# A minibinder against a four-helix bundle protein

A lysine, long, flexible and positively charged, stands at one end of this site. It belongs to the target, a four-helix bundle protein from a Gemmatimonadaceae bacterium, and faces an 89-residue minibinder. All structures and binding effects described here are computed, and none has been measured.

Target sequence: MEIWQRAHAMAMDVHRASGRMRGATHVSLRNQLVRAAMSVPTNIVEGRAQRTEPDFRRFLGYAVASLDEVEYHLIVARDIKAMKDPDFRSLLAQVTLIRKQTHALIKKLKPAATSQKSR

Starting binder: MSELEERFERLLEAVRNDESEGELERLAEEFAEEARREARDRRELSRTFEEYQRRFYEEFLADIEDASDNEDIAKVLLYRASRRVLEAL

Predicted complex (target, then binder):
Amino acid sequence: MEIWQRAHAMAMDVHRASGRMRGATHVSLRNQLVRAAMSVPTNIVEGRAQRTEPDFRRFLGYAVASLDEVEYHLIVARDIKAMKDPDFRSLLAQVTLIRKQTHALIKKLKPAATSQKSR
Amino acid sequence: MSELEERFERLLEAVRNDESEGELERLAEEFAEEARREARDRRELSRTFEEYQRRFYEEFLADIEDASDNEDIAKVLLYRASRRVLEAL
């Protein structure tokens, strides 16, 4: 299964889990979670359409940032009891796998040319 | 060994043998369905999944940075199958 397919499946699972996040006090969290989850596959797909490997790599960086947002929102949702443990565990496992595979792909792609950058 | 235990051990074996993602998915779904068939109610099923998910973690010590791709893939497949079966109840 390709990374964007896993990201799509994760986003759909987030959408379903968000329907179980009851209560008016959770609307903002639910909306932020859904938005972040949809950004992951969106950035991967948009990155694949880029003409260069550095540009593709940049969009995969955006996807990783969105994955970090999803993870944070999941932790909050679990801690304030807006999300039940089975949903939390399943979604966290998906986020973790997608992040690992996305980083592996980033490492395979050419970075943008820079004269003085190093980490 | 119970039928559920046998299915769990088959899944672990498939992970160790680096079997395909399609086979891992089939085994995870068969495990979750057997657990549903054996459970008396949703509460018992949930406890069963928690126990086997803990055992899966301990078997592979599935830290992201140390886990093989197949171990991470199987964890996702097991957790998704378990959640889907629970949701259907």
């Amino acid at each position: 299964m390709e990374i964007w397919q896993r990201a799509h499946a994760m986003a759909m699972d987030v959408h379903r889990a968000s329907g179980r996040m009851r209560g008016a006090t959770h609307v903002s969290l639910r909306n932020q979670l859904v938005r972040a989850a949809m950004s992951v596959p969106t950035n991967i797909v948009e990155g694949r359409a880029q003409r260069t490997e550095p540009d593709f790599r940049r969009f995969l960086g955006y996807a990783v940032a969105s994955l970090d947002e999803v993870e944070y929102h999941l932790i909050v949702a679990r801690d304030i009891k807006a999300m039940k443990d089975p949903d939390f565990r399943s979604l966290l496992a998906q986020v973790t796998l997608i992040r690992k595979q996305t980083h592996a792909l980033i490492k395979k792609l050419k970075p943008a040319a820079t004269s003085q950058k190093s980490r | 060994m119970s039928e559920l235990e046998e299915r769990f051990e088959r899944l672990l074996e498939a992970v160790r043998n680096d079997e395909s993602e399609g086979e891992l998915e089939r085994l995870a779904e068969e495990f979750a369905e057997e657990a549903r068939r054996e459970a008396r109610d949703r509460r018992e099923l949930s406890r069963t999944f928690e126990e086997y998910q803990r055992r899966f973690y301990e078997e592979f010590l599935a830290d992201i940075e140390d886990a093989s791709d197949n171990e991470d893939i199987a964890k996702v497949l097991l957790y998704r199958a378990s959640r889907r079966v629970l949701e259907a109840l």

That lysine is Lys100. From it, the site runs along a helix past Leu97 and Ala93 to Pro86. Each design makes swaps in the running best, initially the starting binder, and is compared with it.

## The fourth helix and its neighbors

The first design makes the swap Y79T in the binder's fourth helix, where Tyr79 rests against the target's Arg89, Ser90 and Ala93. It scores far below the starting binder. No reliable binding arrangement emerges, perhaps because a short threonine cannot cover the same surface as a ring.

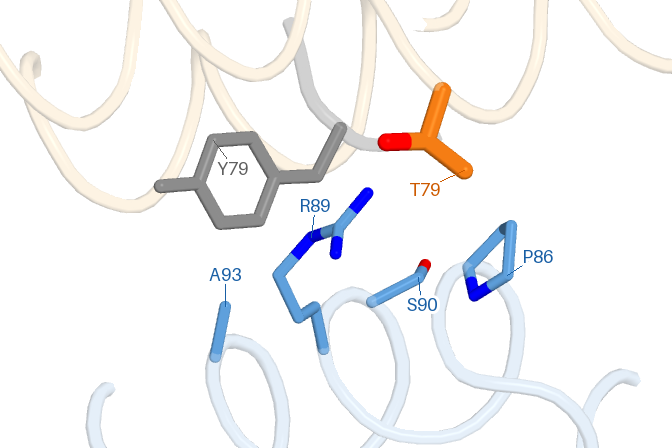
Y79T beside the target's Pro86, Arg89, Ser90 and Ala93, with the old side chain gray, the new one orange and target residues blue. Throughout, dashed lines are the polar contacts of just the one model drawn; the description keeps to bonds found in a majority of the models.

The next design combines E21D, D72Q, Y79D and R80N. Besides Tyr79, it replaces Glu21, Asp72 and Arg80, which form salt bridges with the target's Arg6, Lys100 and Asp13, respectively. The set is predicted to weaken binding greatly, and the binder's placement becomes uncertain. Altering three ion pairs and a ring together leaves no single swap to blame.

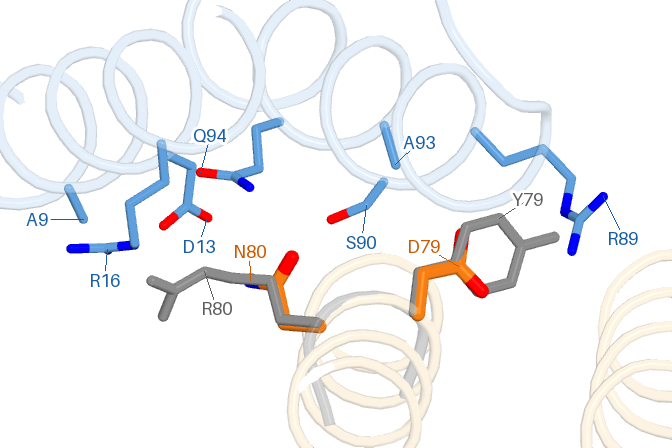
R80N and Y79D laid onto the earlier pose, near the target's Asp13, Arg16, Arg89, Ser90 and Gln94.

E50D shortens a glutamate in the binder's third helix that lies near the like-charged Asp85 of the target. This swap is predicted to stabilize the complex, and the design becomes the running best. Asp50 only grazes the target's Pro86, but the whole binder shifts. Its Asp69 gains contacts with Leu97 and Gln101, while Val76 leaves Leu97 and Tyr79 trades Arg89 and Ala93 for a hydrogen bond to Arg20. Reduced repulsion may permit this new fit.

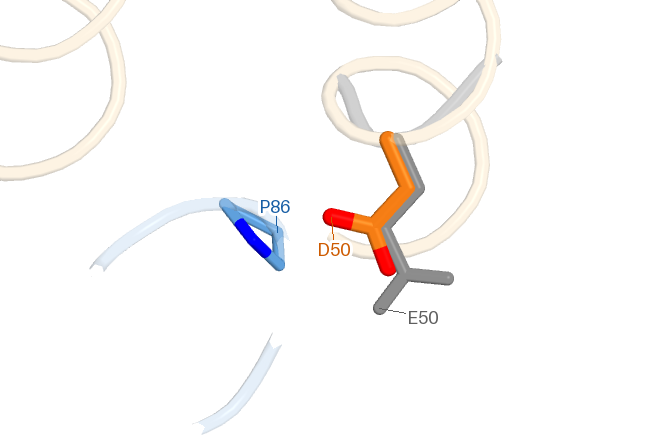
E50D near the target's Pro86, with the old binder laid onto the new pose.

Y79G removes a side chain that now lies against the target's Pro86, Asp87 and Ser90 and hydrogen-bonds to Arg20 and Asp87. The result is inferior by the score. Glycine hardly reaches Ser90, and the binder's Asp69 and Ile73 also lose contacts, suggesting that the ring helps seat the whole helix.

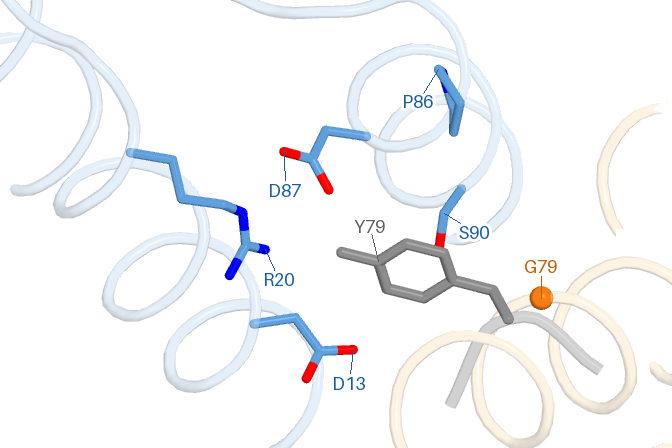
Y79G with the target's Asp13, Arg20, Pro86, Asp87 and Ser90.

## The surface around Ala93 and Leu97

D72L replaces a binder aspartate that touches the target's Leu97 and pairs with Lys100. It is predicted to strengthen binding greatly and is carried forward. Leu72 nestles against Ala93, Thr96 and Leu97, and the binder's Ile64 gains contact with Leu92 and Thr96. Covering this largely nonpolar patch is probably worth more than the lost salt bridge.

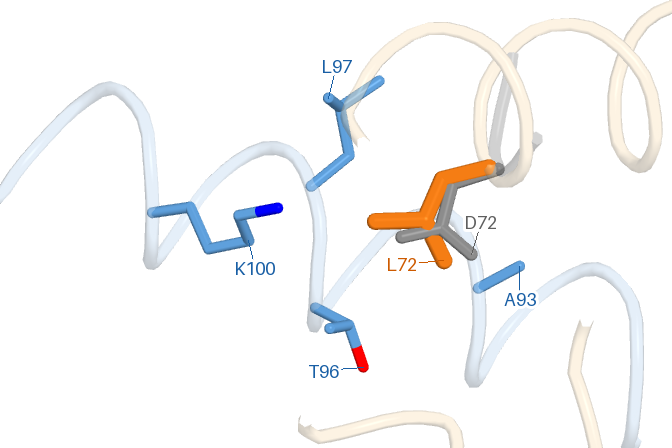
D72L among the target's Ala93, Thr96, Leu97 and Lys100.

That same loop isoleucine, lying on the target's Leu92 and Thr96, is changed by I64R. The design scores below the running best. Arginine finds no lasting partner, so the likely cost is the lost nonpolar packing.

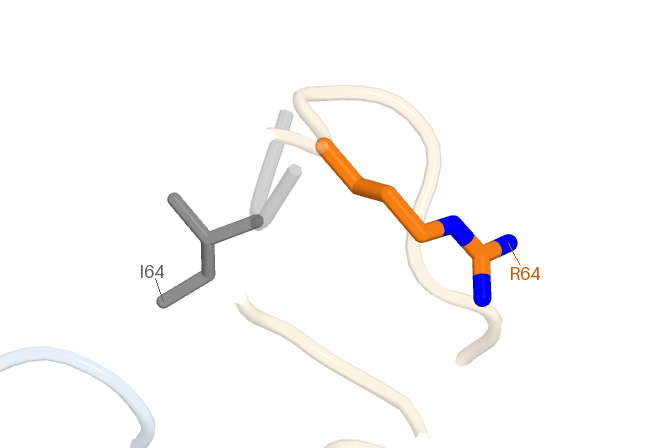
I64R with the old binder laid onto the new pose and no target residue close enough to draw.

L12A, K75H, V76I and L89A arrive together. The binder's Leu12 and Leu89 make no steady contact, while Lys75 touches the target's Ala93 and Val76 touches Ala93 and Gln94. The combination is predicted to improve binding, and all four swaps join the running best. Ile76 keeps valine's partners, His75 skims Arg89, Ser90 and Ala93, and neither alanine engages the target. The contacts do not explain the gain or assign it to one swap.

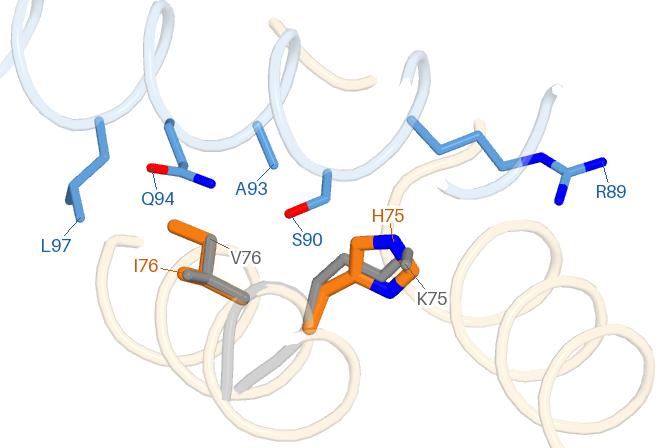
V76I and K75H facing the target's Arg89, Ser90, Ala93, Gln94 and Leu97.

L61R alters a binder loop leucine that just brushes the target's Ala93. The swap is predicted to destabilize the complex. Arg61 holds no contact, while the binder's His75 settles onto Arg89 and Asp50 leaves Pro86. A charge may suit this nonpolar margin poorly.

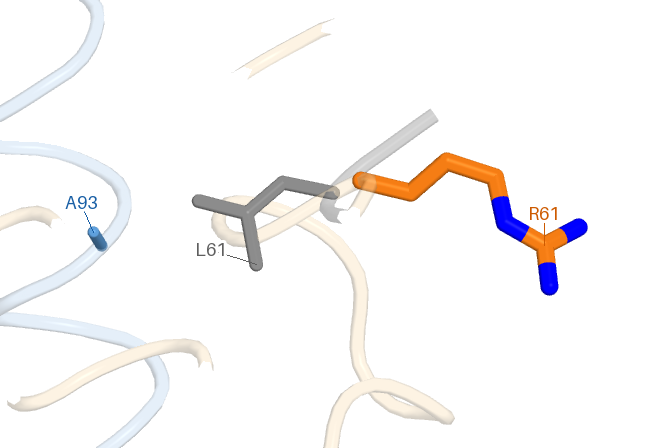
L61R near the target's Ala93.

L72M exchanges the leucine on the target's Ala93, Thr96 and Leu97 for an unbranched side chain. Binding is predicted to weaken. Methionine keeps Thr96 and Leu97 but misses Ala93, although the binder's Asp69 gains packing on Lys100. Leucine's branched shape seems to fill the patch better.

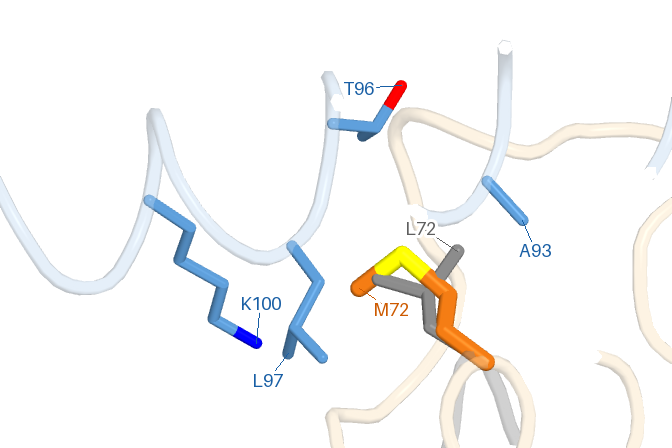
L72M with the target's Ala93, Thr96, Leu97 and Lys100.

Another design combines E21D, A67Q, I73Y and I76Y. Glu21 pairs with the target's Arg6, and the backbone of Ala67 hydrogen-bonds to Lys100. Ile73 lies on Arg6 and Leu97, and Ile76 on Ala93 and Gln94. The design is far inferior by the score, with no dependable placement on the target. Two tyrosines could crowd this face, but their effect is not isolated.

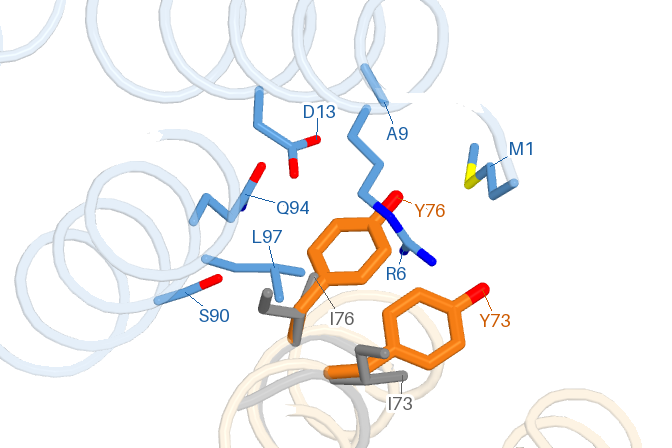
I76Y and I73Y laid onto the earlier pose, near the target's Arg6, Asp13, Ser90, Gln94 and Leu97.

D50V, S68T, I73L and H75N span the interface. Asp50 sits on the target's Pro86 and Ile73 on Arg6 and Leu97, while Ser68 grazes Lys100 and His75 skims Arg89, Ser90 and Ala93. Together the swaps are predicted to impair binding severely. The modelled complex is too uncertain to show which is responsible.

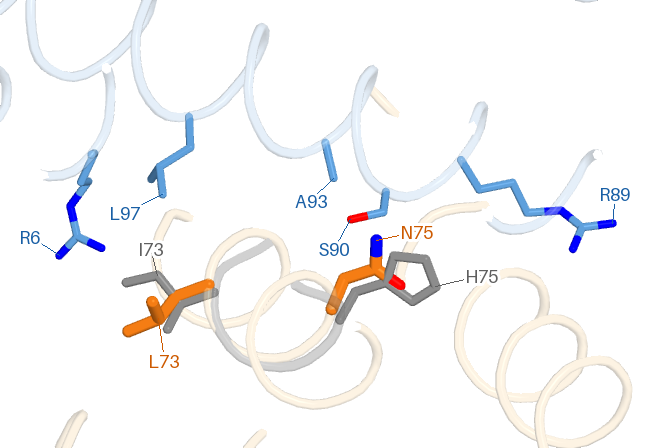
H75N and I73L laid onto the earlier pose, beside the target's Arg6, Arg89, Ser90, Ala93 and Leu97.

## The polar rim

D50M, R54Q, R80T and R83D change four charged binder residues. Asp50 contacts the target's Pro86, Arg54 brushes Arg89, and Arg83 rests against the like-charged Arg20. Arg80 pairs with Asp13 and hydrogen-bonds to Gln94. The design scores below the running best. Met50 and Gln54 keep similar contacts and Asp83 pairs with Arg16, but Thr80 loses both partners. That loss is a plausible cause, though unproven among four swaps.

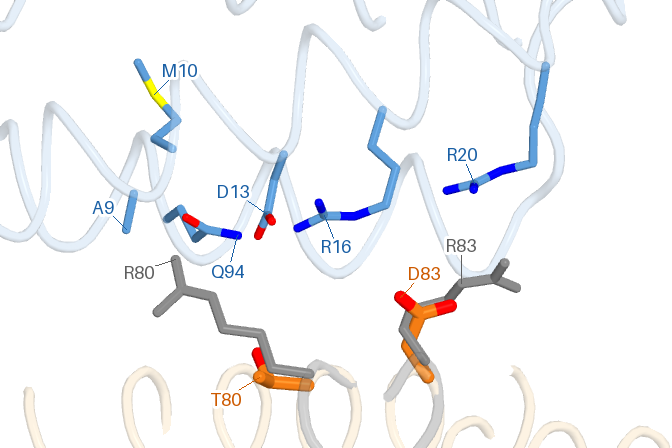
R80T and R83D near the target's Asp13, Arg16, Arg20 and Gln94.

R83E alone reverses the charge of the arginine beside the target's Arg20. Predicted binding is essentially unchanged, and the running best stays. Glu83 forms a salt bridge with Arg20 but approaches the target's Asp87, so attraction and repulsion may cancel. The binder's Asp50 also leaves Pro86.

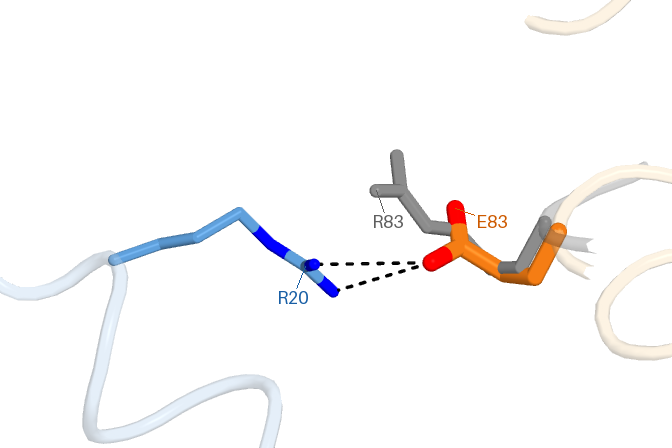
R83E beside the target's Arg20.

At the other end, A67S adds a hydroxyl to the loop residue whose backbone hydrogen-bonds to the target's Lys100. The design scores about level with the running best and is not kept. Serine makes the same bond, as expected for a main-chain contact.

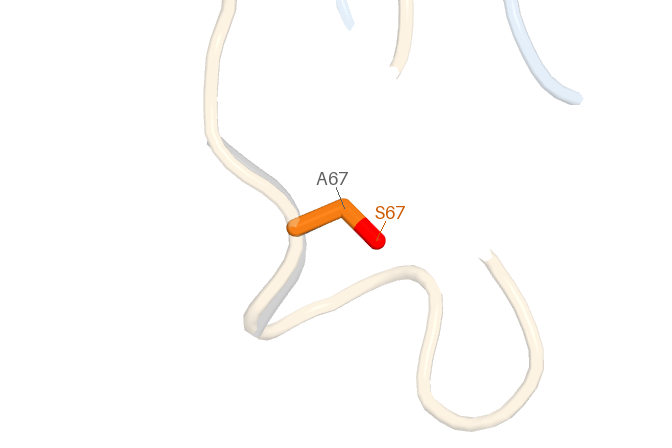
A67S, with no target residue close enough to draw.

R54Y puts a ring in the binder's third helix, where arginine lightly touches the target's Arg89. It is predicted to impair binding. Tyr54 packs against Arg89, while the binder's Asp50 leaves Pro86. Since R83E loses that contact at no clear cost, the reason remains uncertain.

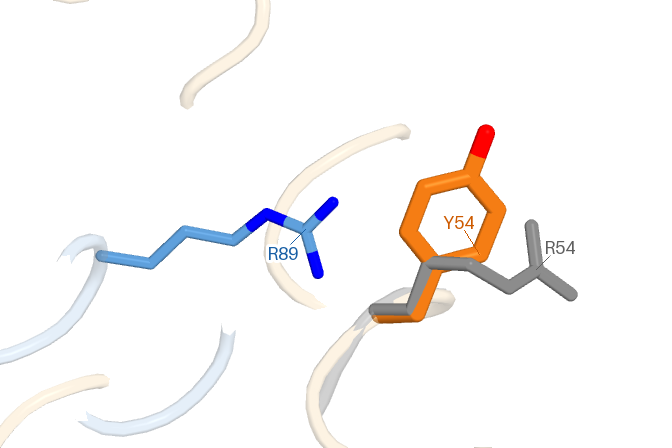
R54Y next to the target's Arg89.

Y79F removes the hydroxyl from the tyrosine that hydrogen-bonds to the target's Arg20 and Asp87 and covers Pro86, Asp87 and Ser90. Predicted stability hardly changes, and tyrosine stays. Phenylalanine loses the hydrogen bonds but keeps the packing, while the binder's Arg83 pairs with Asp87 and Asp50 leaves Pro86. Alongside the threonine and glycine results, this suggests that the ring matters more than the hydroxyl.

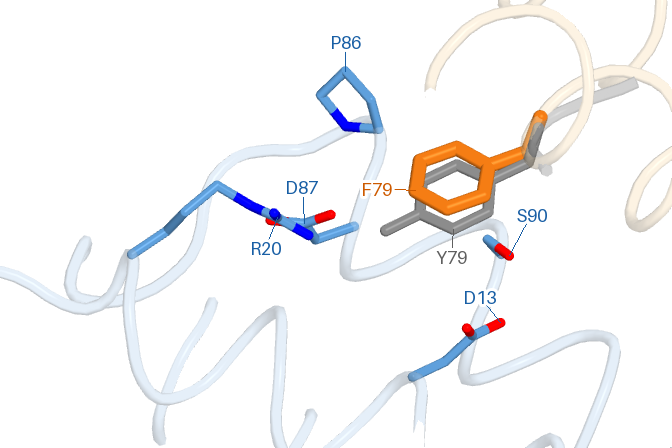
Y79F with the target's Asp13, Arg20, Pro86, Asp87 and Ser90.

## The whole interface

The best design carries L12A, E50D, D72L, K75H, V76I and L89A. It scores far above the starting binder, and its interface is modelled with confidence.

Final binder: MSELEERFERLAEAVRNDESEGELERLAEEFAEEARREARDRRELSRTFDEYQRRFYEEFLADIEDASDNELIAHILLYRASRRVLEAA

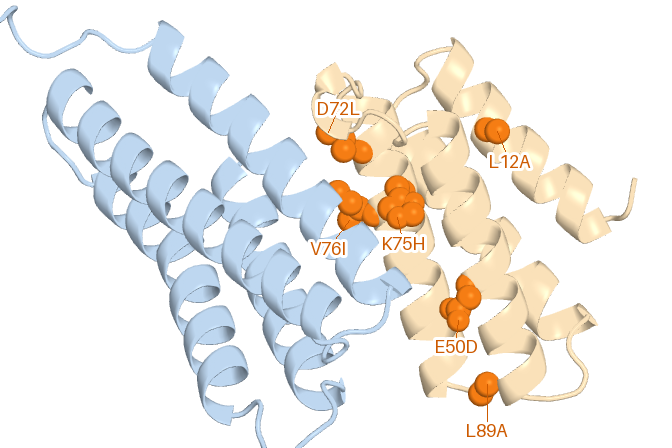
The final complex, with the target pale blue, the binder pale orange and side chains that differ from the start as orange spheres.

The predictions favor nonpolar cover for the target's Leu92, Ala93, Thr96 and Leu97. Leucine suits binder position 72 better than aspartate or methionine, with Ile64, Ile73 and Ile76 packing around it. Position 79 calls for an aromatic ring, tyrosine or phenylalanine, over Pro86 and Ser90, and position 50 prefers aspartate to glutamate.

Around this core, the binder's Glu21, Asp69, Arg80 and Glu87 pair with the target's Arg6, Lys100, Asp13 and Arg20, respectively, though none is tested alone. Position 67 accepts alanine or serine, and position 83 either charge. The predictions argue against small residues at 79, arginine at 61 or 64, and tyrosine at 54.